# Minibinder design against Sesamum ribonuclease 3-like protein 3

The target is ribonuclease 3-like protein 3 from Sesamum, possibly a single domain of it.

Target sequence: MDHQQDLCLRSQEHHGEEETEEKSSSWDNLVEEIKGITGYEFRNPSLLRQAFTHCSYLDQDKTSTASYERLEYIGDAVLGFFMAKEHYAMYPDLAPGQLTKLRAANVDNEKLARVALKCRLHTFLRHRKPLLAGQIKEFEEAIVEYPVHSSGLVDAPKTLADIVESLVGAVYVDSNSMDITCKVFLPSLSV

Starting binder sequence: SRERRRRRRNQRQLARLRAILKRIARAIARNDDDEAERLFRQGLEIIEEYARDNPDDTSDEFISVLPIFDPLLFKFRFLREERAARQ

Predicted starting complex, target first:
Amino acid sequence: MDHQQDLCLRSQEHHGEEETEEKSSSWDNLVEEIKGITGYEFRNPSLLRQAFTHCSYLDQDKTSTASYERLEYIGDAVLGFFMAKEHYAMYPDLAPGQLTKLRAANVDNEKLARVALKCRLHTFLRHRKPLLAGQIKEFEEAIVEYPVHSSGLVDAPKTLADIVESLVGAVYVDSNSMDITCKVFLPSLSV
Amino acid sequence: SRERRRRRRNQRQLARLRAILKRIARAIARNDDDEAERLFRQGLEIIEEYARDNPDDTSDEFISVLPIFDPLLFKFRFLREERAARQ
Repeated sequence: MDHQQDLCLRSQEHHGEEETEEKSSSWDNLVEEIKGITGYEFRNPSLLRQAFTHCSYLDQDKTSTASYERLEYIGDAVLGFFMAKEHYAMYPDLAPGQLTKLRAANVDNEKLARVALKCRLHTFLRHRKPLLAGQIKEFEEAIVEYPVHSSGLVDAPKTLADIVESLVGAVYVDSNSMDITCKVFLPSLSV
Repeated sequence: SRERRRRRRNQRQLARLRAILKRIARAIARNDDDEAERLFRQGLEIIEEYARDNPDDTSDEFISVLPIFDPLLFKFRFLREERAARQ
């Protein structure tokens, strides 16, 4: 289950319910693997490496500029703007409150976490979160009954959503282009 | 009783949208783009009518069926290009 089978999805590794801080072989080929998944070639690979570094991997004296939080911050804004723009054009009859809720739902934790699973992005994440592997397995099993969205009945690990936003942010910062960023992630946002 | 008739109509429309949602997901899984597009367009008509009749409805029941239609709408042109590129 942990191998990539399309542009966004493959699977990984050792057996059992091991808690793991890092998957070593995926990281060694991160640039090539992400190019294969997204079709985007980073100009500054350090941004890509940052996007897949959780703060738990770093010593406490490191700044947030070495982990993915700032890229997540801008990635959230990029996704929000893109969705608002597309929803405005698509749904001329939706009231502003409905549009606001729709934007939130399209970048919600579960939707982004499903994208991370589909693309197997979690296999590249450097972290020291002991429970994350188990949480991901539970999420993967739970969504089988909800092939599109559970409407809040399933707990999606926040970290899965975070790495989608941080990767979006990294592509945006590296390319300096909303158009490129949107084209990279449109296939991943479709079911 | 006008309110009761409206509630029953709304529930029927939402049930229909949920059923269309499941059918879209199955069509995408089968790579049946024509059926997915047809179902998506059908869902948009129901959403448009519901939104006009219920402009203050921001309930999770209504809003949760919309995210699936949004990604497909972004992708009708791009979905065809993405599939061709993977071949």

Structures and outcomes alike are computed, so each verdict comes from a prediction rather than an experiment.

## 1. D57E and F74H

With D57E and F74H, predicted affinity falls far below that of the starting design, which remains the running best. Originally, the backbone of binder loop residue Asp57 hydrogen-bonds to target Gln98, and Phe74 in binder helix 3 rests against target Phe82 and Leu186. The candidate cannot be placed reliably. Histidine may be too polar for those greasy neighbours, though either substitution could be responsible.

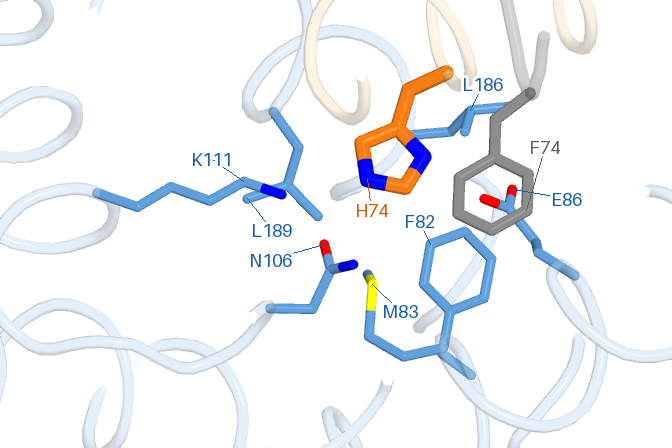
F74H near target Phe82, Met83, Leu186 and Leu189, with the old side chain gray, the new one orange and target residues blue. Here and below, any dashes link polar atoms that lie close in one sampled model; the text follows the consensus of the predictions, so the two can differ.

## 2. N54F and D57L

The candidate carrying N54F and D57L is predicted to bind much more weakly. Both binder loop residues normally reach target Gln98 through backbone hydrogen bonds, and the model now finds no dependable binding position. Asparagine and aspartate often stabilize turns, so hydrophobic replacements may disturb the loop's shape.

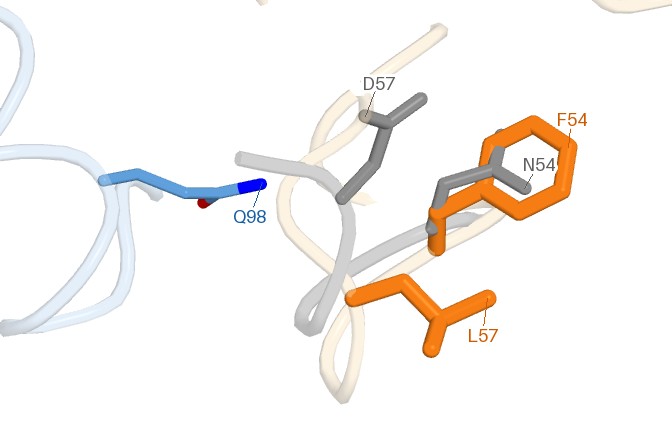
N54F and D57L beside target Gln98, with the candidate overlaid on the earlier pose.

## 3. R52Q and F62L

R52Q with F62L makes the binder far less likely to bind, by the model. Arg52 in binder helix 2 forms a salt bridge with target Asp93, while Phe62 in helix 3 only grazes target Gln98. The new pose is uncertain. Neutral glutamine cannot keep the charge pairing, a plausible cost, although F62L may contribute too.

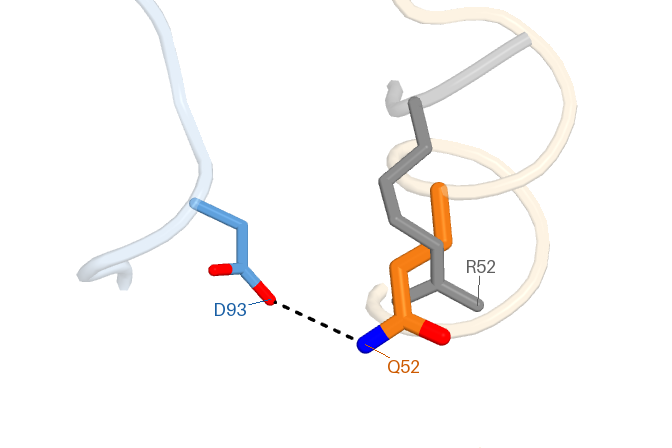
R52Q beside target Asp93.

## 4. P55A and F74E

Predicted affinity decreases sharply with P55A and F74E. The backbone of binder Pro55 had bonded to target Gln98, and binder Phe74 had covered target Phe82 and Leu186. No trustworthy pose emerges. Alanine may loosen the loop, and glutamate would bring a charge to a largely hydrophobic patch.

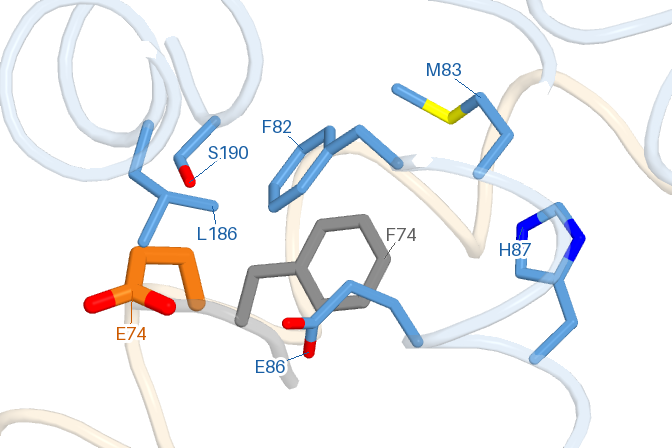
F74E near target Phe82, Met83, Glu86 and Leu186.

## 5. I63Y and D70M

Substituting I63Y and D70M, both in helix 3, gives a much lower predicted affinity. Binder Ile63 lies against target Lys101 and Leu102, whereas binder Asp70 has no consistent partner in the running best. The candidate's placement is unresolved. Tyrosine may be too bulky for the isoleucine site, but its effect cannot be separated from that of losing the aspartate.

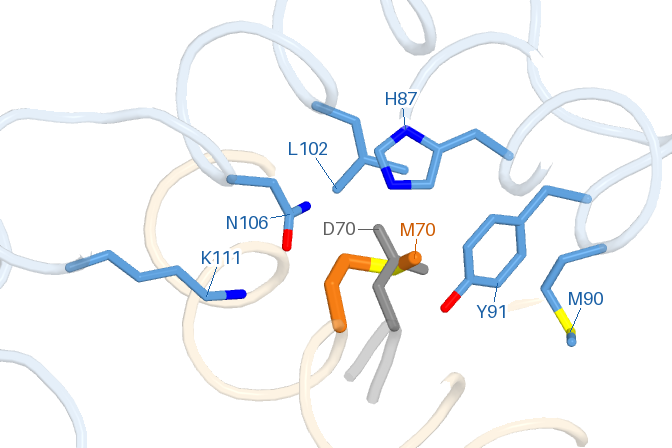
D70M near target His87, Tyr91 and Asn106, with the candidate overlaid on the earlier pose.

## 6. D57N and L73E

D57N and L73E leave predicted affinity about the same, and neither is kept. Binder Asn57 loses the backbone bond to target Gln98, while Glu73 in helix 3 touches target Met90, which Leu73 did not steadily reach.

The pose shifts. Binder Thr58 and Leu66 gain hydrogen bonds to target Gln98 and Tyr91 respectively, while binder Leu44 and Arg52 lose their packing with target Tyr91 and Asp93. Gains and losses may roughly cancel.

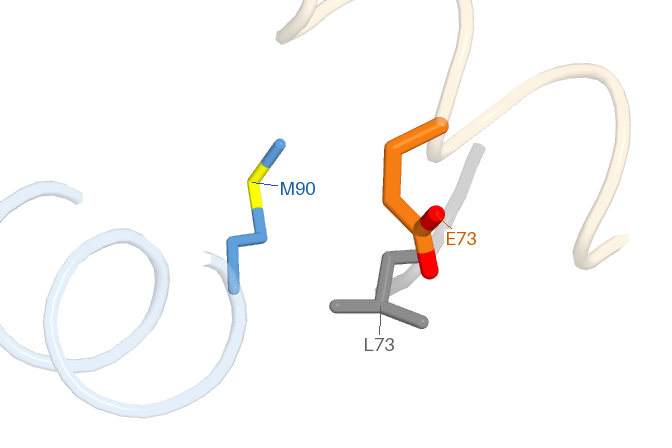
L73E beside target Met90.

## 7. L66Y and F74L

The binder is predicted to bind more weakly with L66Y and F74L. In the running best, its Leu66 meets target Leu102 and its Phe74 meets target Phe82 and Leu186. The candidate has no reliable pose. Both sites stay largely hydrophobic, so shape may matter: tyrosine adds bulk at one, and leucine removes a broad ring at the other.

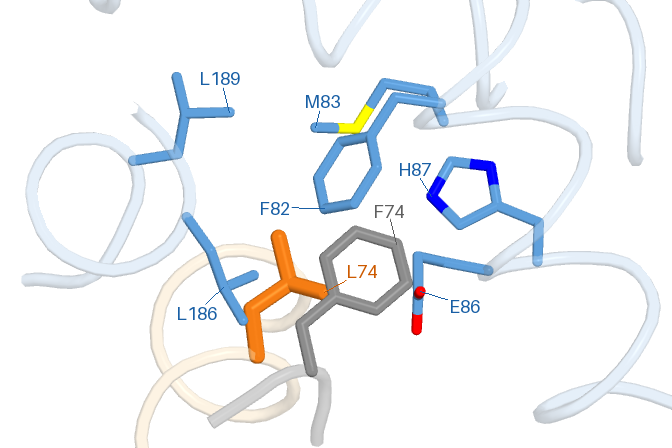
F74L near target Phe82, Met83, Leu186 and Leu189.

## 8. E48Y and D70S

For E48Y with D70S, predicted affinity is lower. Glu48 in binder helix 2 touches target Asp93 despite their like charges, and binder Asp70 has no stable contact. Removing that repulsion might seem helpful, yet the model cannot settle on a placement. The old contacts do not explain this result.

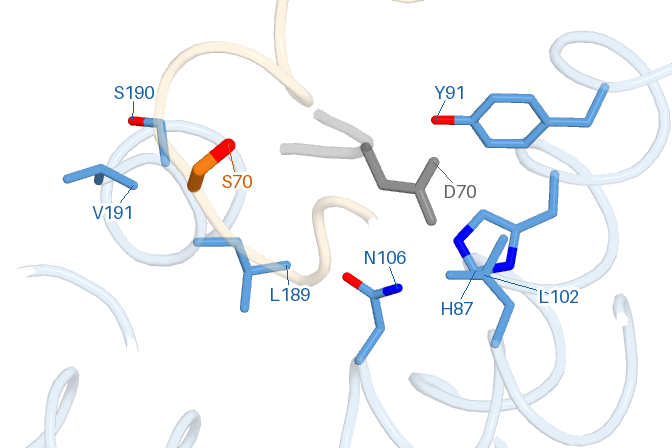
D70S near target His87, Tyr91 and Asn106, with the candidate overlaid on the earlier pose.

## 9. I63Q and F69V

I63Q and F69V produce a large decrease in predicted affinity. In helix 3, binder Ile63 had nestled against target Lys101 and Leu102, and binder Phe69 had just brushed target Tyr91. The new complex is too uncertain to read. Polar glutamine probably suits the leucine surface less well, and the smaller valine may add to the loss.

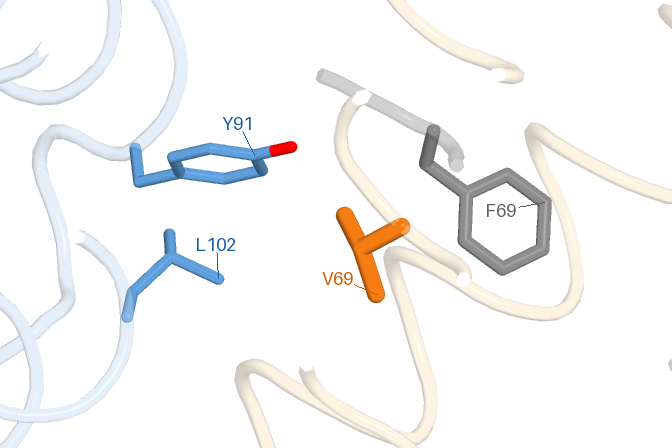
F69V near target Tyr91 and Leu102.

## 10. P67V and E82R

With P67V and E82R, predicted affinity increases, and this candidate becomes the running best. Binder Pro67 made only glancing contact with target Leu102. Val67 sits against target Ala105, and its backbone hydrogen-bonds to target Lys111. Binder position 82 has no lasting contact before or after.

The binder also shifts, bringing its Ile68 to target His149 and its Pro71 to target Lys111 and Val191. Removing a proline may let helix 3 seat better, though the two substitutions are not tested separately.

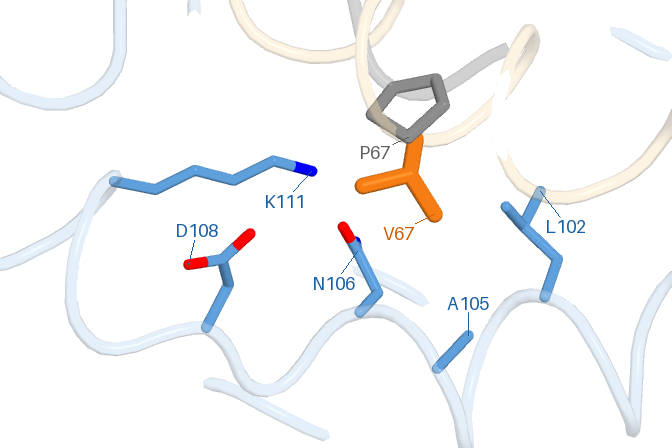
P67V near target Leu102, Ala105 and Lys111, with the old binder overlaid on the new pose.

## 11. I46V and D57S

Adding I46V and D57S makes the design less likely to bind, by the model. Binder position 46, in helix 2, makes no regular target contact either way, and Ser57 retains the backbone bond to target Gln98. Binder Phe62 gains contact with target Leu94, but binder Arg77 comes close to the similarly charged target Lys85. That repulsion may contribute, since the substituted residues' own contacts offer no explanation.

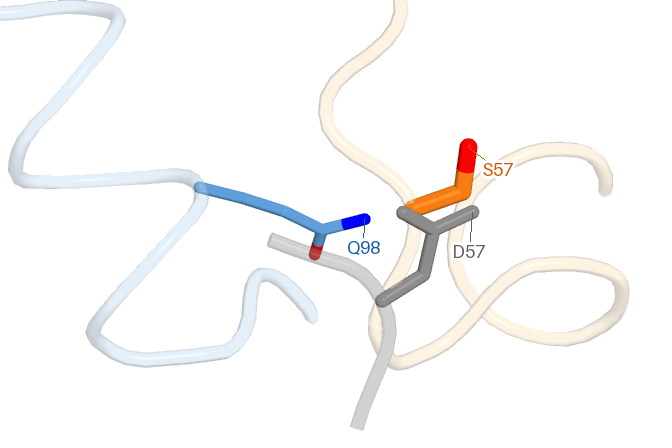
D57S beside target Gln98.

## 12. D60E and L66W

Predicted affinity is far lower with D60E and L66W. In helix 3, binder Asp60 only skims target Lys101, and binder Leu66 contacts target Leu102. The candidate finds no convincing pose. D60E preserves the charge, so crowding by tryptophan is the more tempting inference, consistent with the earlier L66Y candidate.

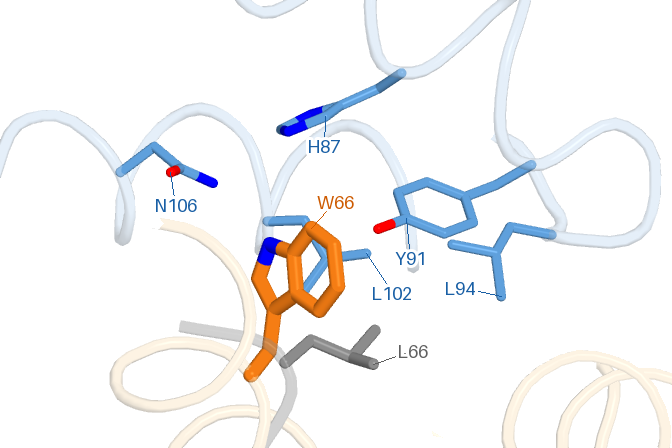
L66W among target His87, Tyr91, Leu94 and Leu102.

## 13. I63D and L72A

The I63D and L72A candidate is predicted to bind far more weakly. Binder Ile63 had covered target Lys101 and Leu102, and Leu72, also in helix 3, had touched target Val148. No dependable pose remains. Aspartate could in principle pair with the lysine, but both substitutions remove hydrophobic surface, which may matter more.

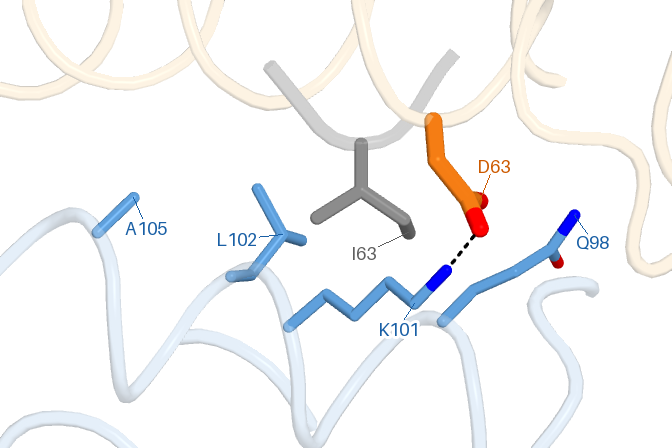
I63D near target Gln98, Lys101, Leu102 and Ala105.

## 14. L44F and P71R

L44F and P71R give a higher predicted affinity, and both pass into the running best. In helix 2, binder Phe44 keeps the leucine's contacts with target Met90 and Tyr91. In helix 3, binder Arg71 leans on target Ser190, replacing the proline's contacts with target Lys111 and Val191.

Binder Phe69 now packs against target Tyr91, binder Asp70 hydrogen-bonds to it, and binder Ala51 reaches target Asp93. Losses include the binder's Asp70 salt bridge to target Lys111 and its Ile68 contact with target His149. Closer engagement of Tyr91 may outweigh these, though neither substitution can be credited alone.

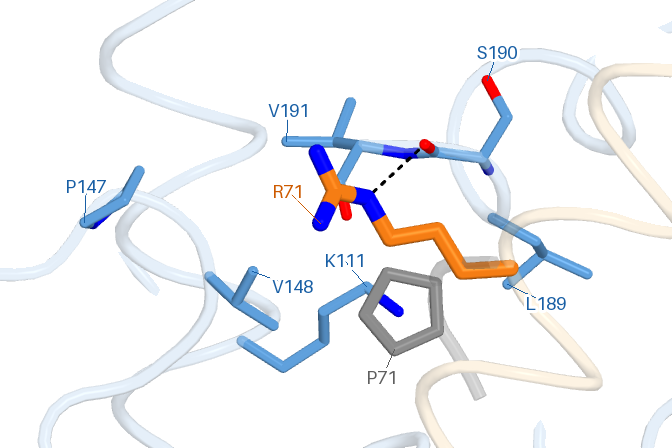
P71R near target Lys111, Ser190 and Val191.

## 15. F62N and F74M

Predicted affinity decreases when F62N and F74M are introduced. Binder Asn62 loses the faint contact with target Gln98. Binder Phe74 had spanned target Met83, Glu86, Met90, Leu186 and Leu189, whereas Met74 retains only Met83. The binder's Leu66 also parts from target Leu102, and its Arg82 loses a salt bridge with target Asp6. A flexible methionine seems unable to cover the patch as the ring does, in keeping with the other candidates that replace Phe74.

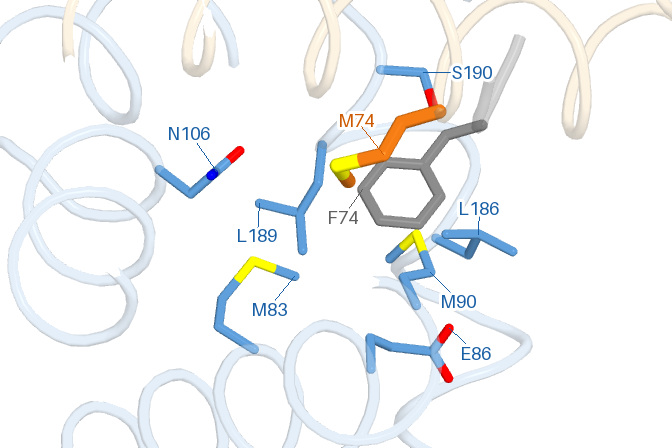
F74M near target Met83, Glu86, Met90, Leu186 and Leu189.

## 16. F44K and I47E

With F44K and I47E in helix 2, predicted affinity is essentially unchanged, so the running best stands. Binder Lys44 trades packing against target Met90 and Tyr91 for a hydrogen bond to the Met90 backbone. Binder Glu47 touches target Tyr91 as the isoleucine did. The binder's Ala51 and Thr58 lose contact with target Leu94 and Lys101 respectively. This part of the interface appears to tolerate long, charged side chains, at least as a pair.

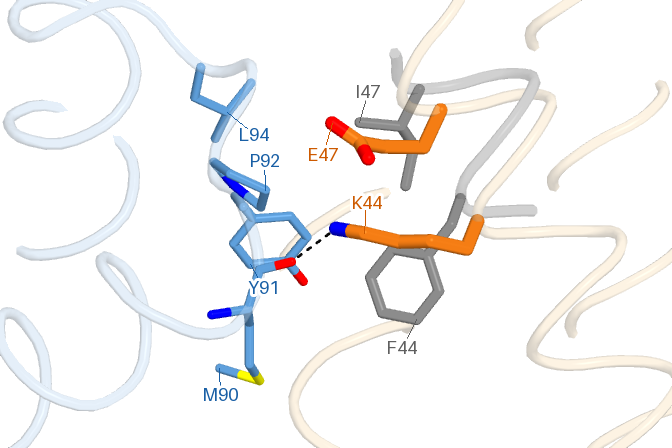
F44K and I47E near target Met90, Tyr91 and Leu94.

## 17. I63W and L66Y

Together, I63W and L66Y lower predicted affinity by a wide margin. Binder Trp63 touches target Gln98 and Leu102 as well as the isoleucine's partner, Lys101. Binder Tyr66 keeps target Leu94 and Leu102 but loses Tyr91. Binder Ala51 separates from target Asp93 and Leu94, and binder Asn54 loses its backbone bond to target Gln98. The larger rings may prop helix 2 and the loop away from the target.

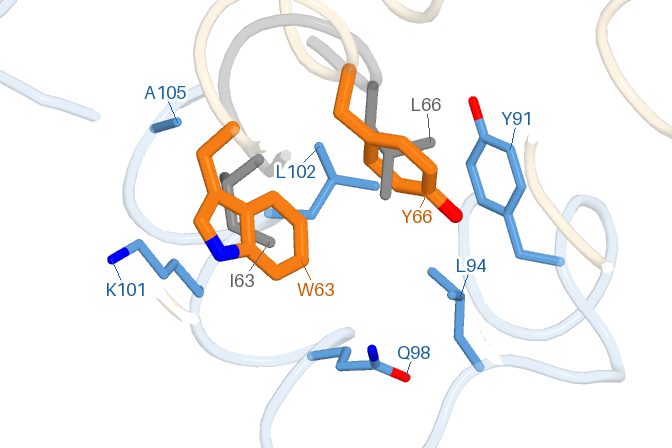
I63W and L66Y among target Tyr91, Leu94, Gln98, Lys101 and Leu102.

## 18. L73M and F78Y

The candidate with L73M and F78Y, both in helix 3, is predicted to bind more tightly and becomes the running best. Binder Met73 preserves the leucine's contact with target Met90. Binder Tyr78 keeps target Pro187 and exchanges Asp6 for Leu186. A better fit against this hydrophobic patch is plausible, but the contact changes are modest and do not single out either substitution.

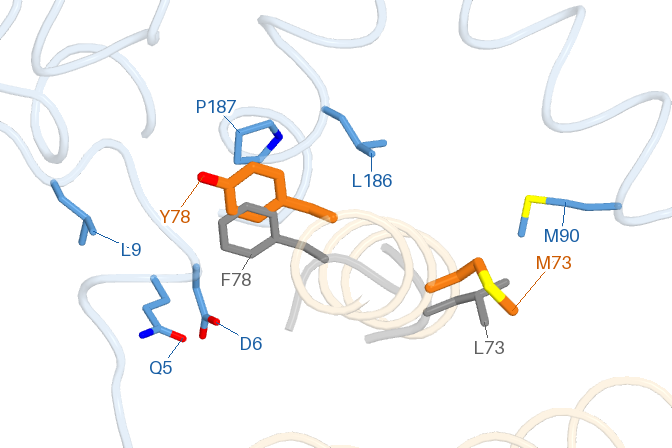
L73M and F78Y near target Asp6, Met90, Leu186 and Pro187.

## Final design

The best design overall is candidate 18, which carries L44F, P67V, P71R, L73M, F78Y and E82R. Its predicted affinity is far higher than the starting design's, and its interface is modelled with confidence.

Final binder sequence: SRERRRRRRNQRQLARLRAILKRIARAIARNDDDEAERLFRQGFEIIEEYARDNPDDTSDEFISVLVIFDRLMFKFRYLRERRAARQ

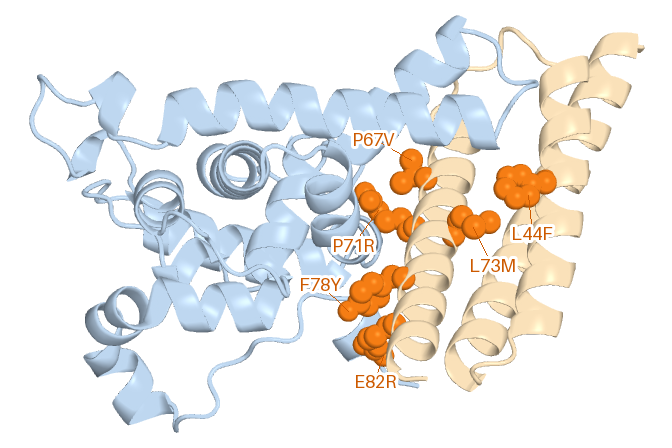
The final complex, with the target pale blue, the binder pale orange and the side chains that differ from the start as orange spheres.

## What the predictions favor

Because substitutions come in pairs, preferences at single positions are inferences. Binder helix 3 carries much of the interface. The predictions favor its Phe74 ring against target Met83, Glu86, Leu186 and Leu189, with Tyr78 alongside on Leu186 and Pro187, and Met73 on Met90. They also favor medium-sized aliphatic side chains at binder positions 63 and 66, around target Leu102. Both improvements before candidate 18 replace a proline in this helix, leaving Val67 on target Ala105 and Arg71 on target Ser190 and Val191.

Polar contacts surround this packing. In the final model, binder Asp70 hydrogen-bonds to target His87, Tyr91 and Asn106. The binder's Arg52, Asp60 and Arg77 form salt bridges with target Asp93, Lys101 and Glu86 respectively. The binder loop holds target Gln98 through the backbones of Asn54 and Asp57, and seems best left with small polar residues there. Binder positions 44 and 47, beside target Met90 and Tyr91, are more forgiving.

On the binder, the predictions argue against replacing Phe74 or Asp70, putting aromatic bulk at 63 or 66, making 63 polar, neutralizing Arg52, or filling the loop with large hydrophobic side chains.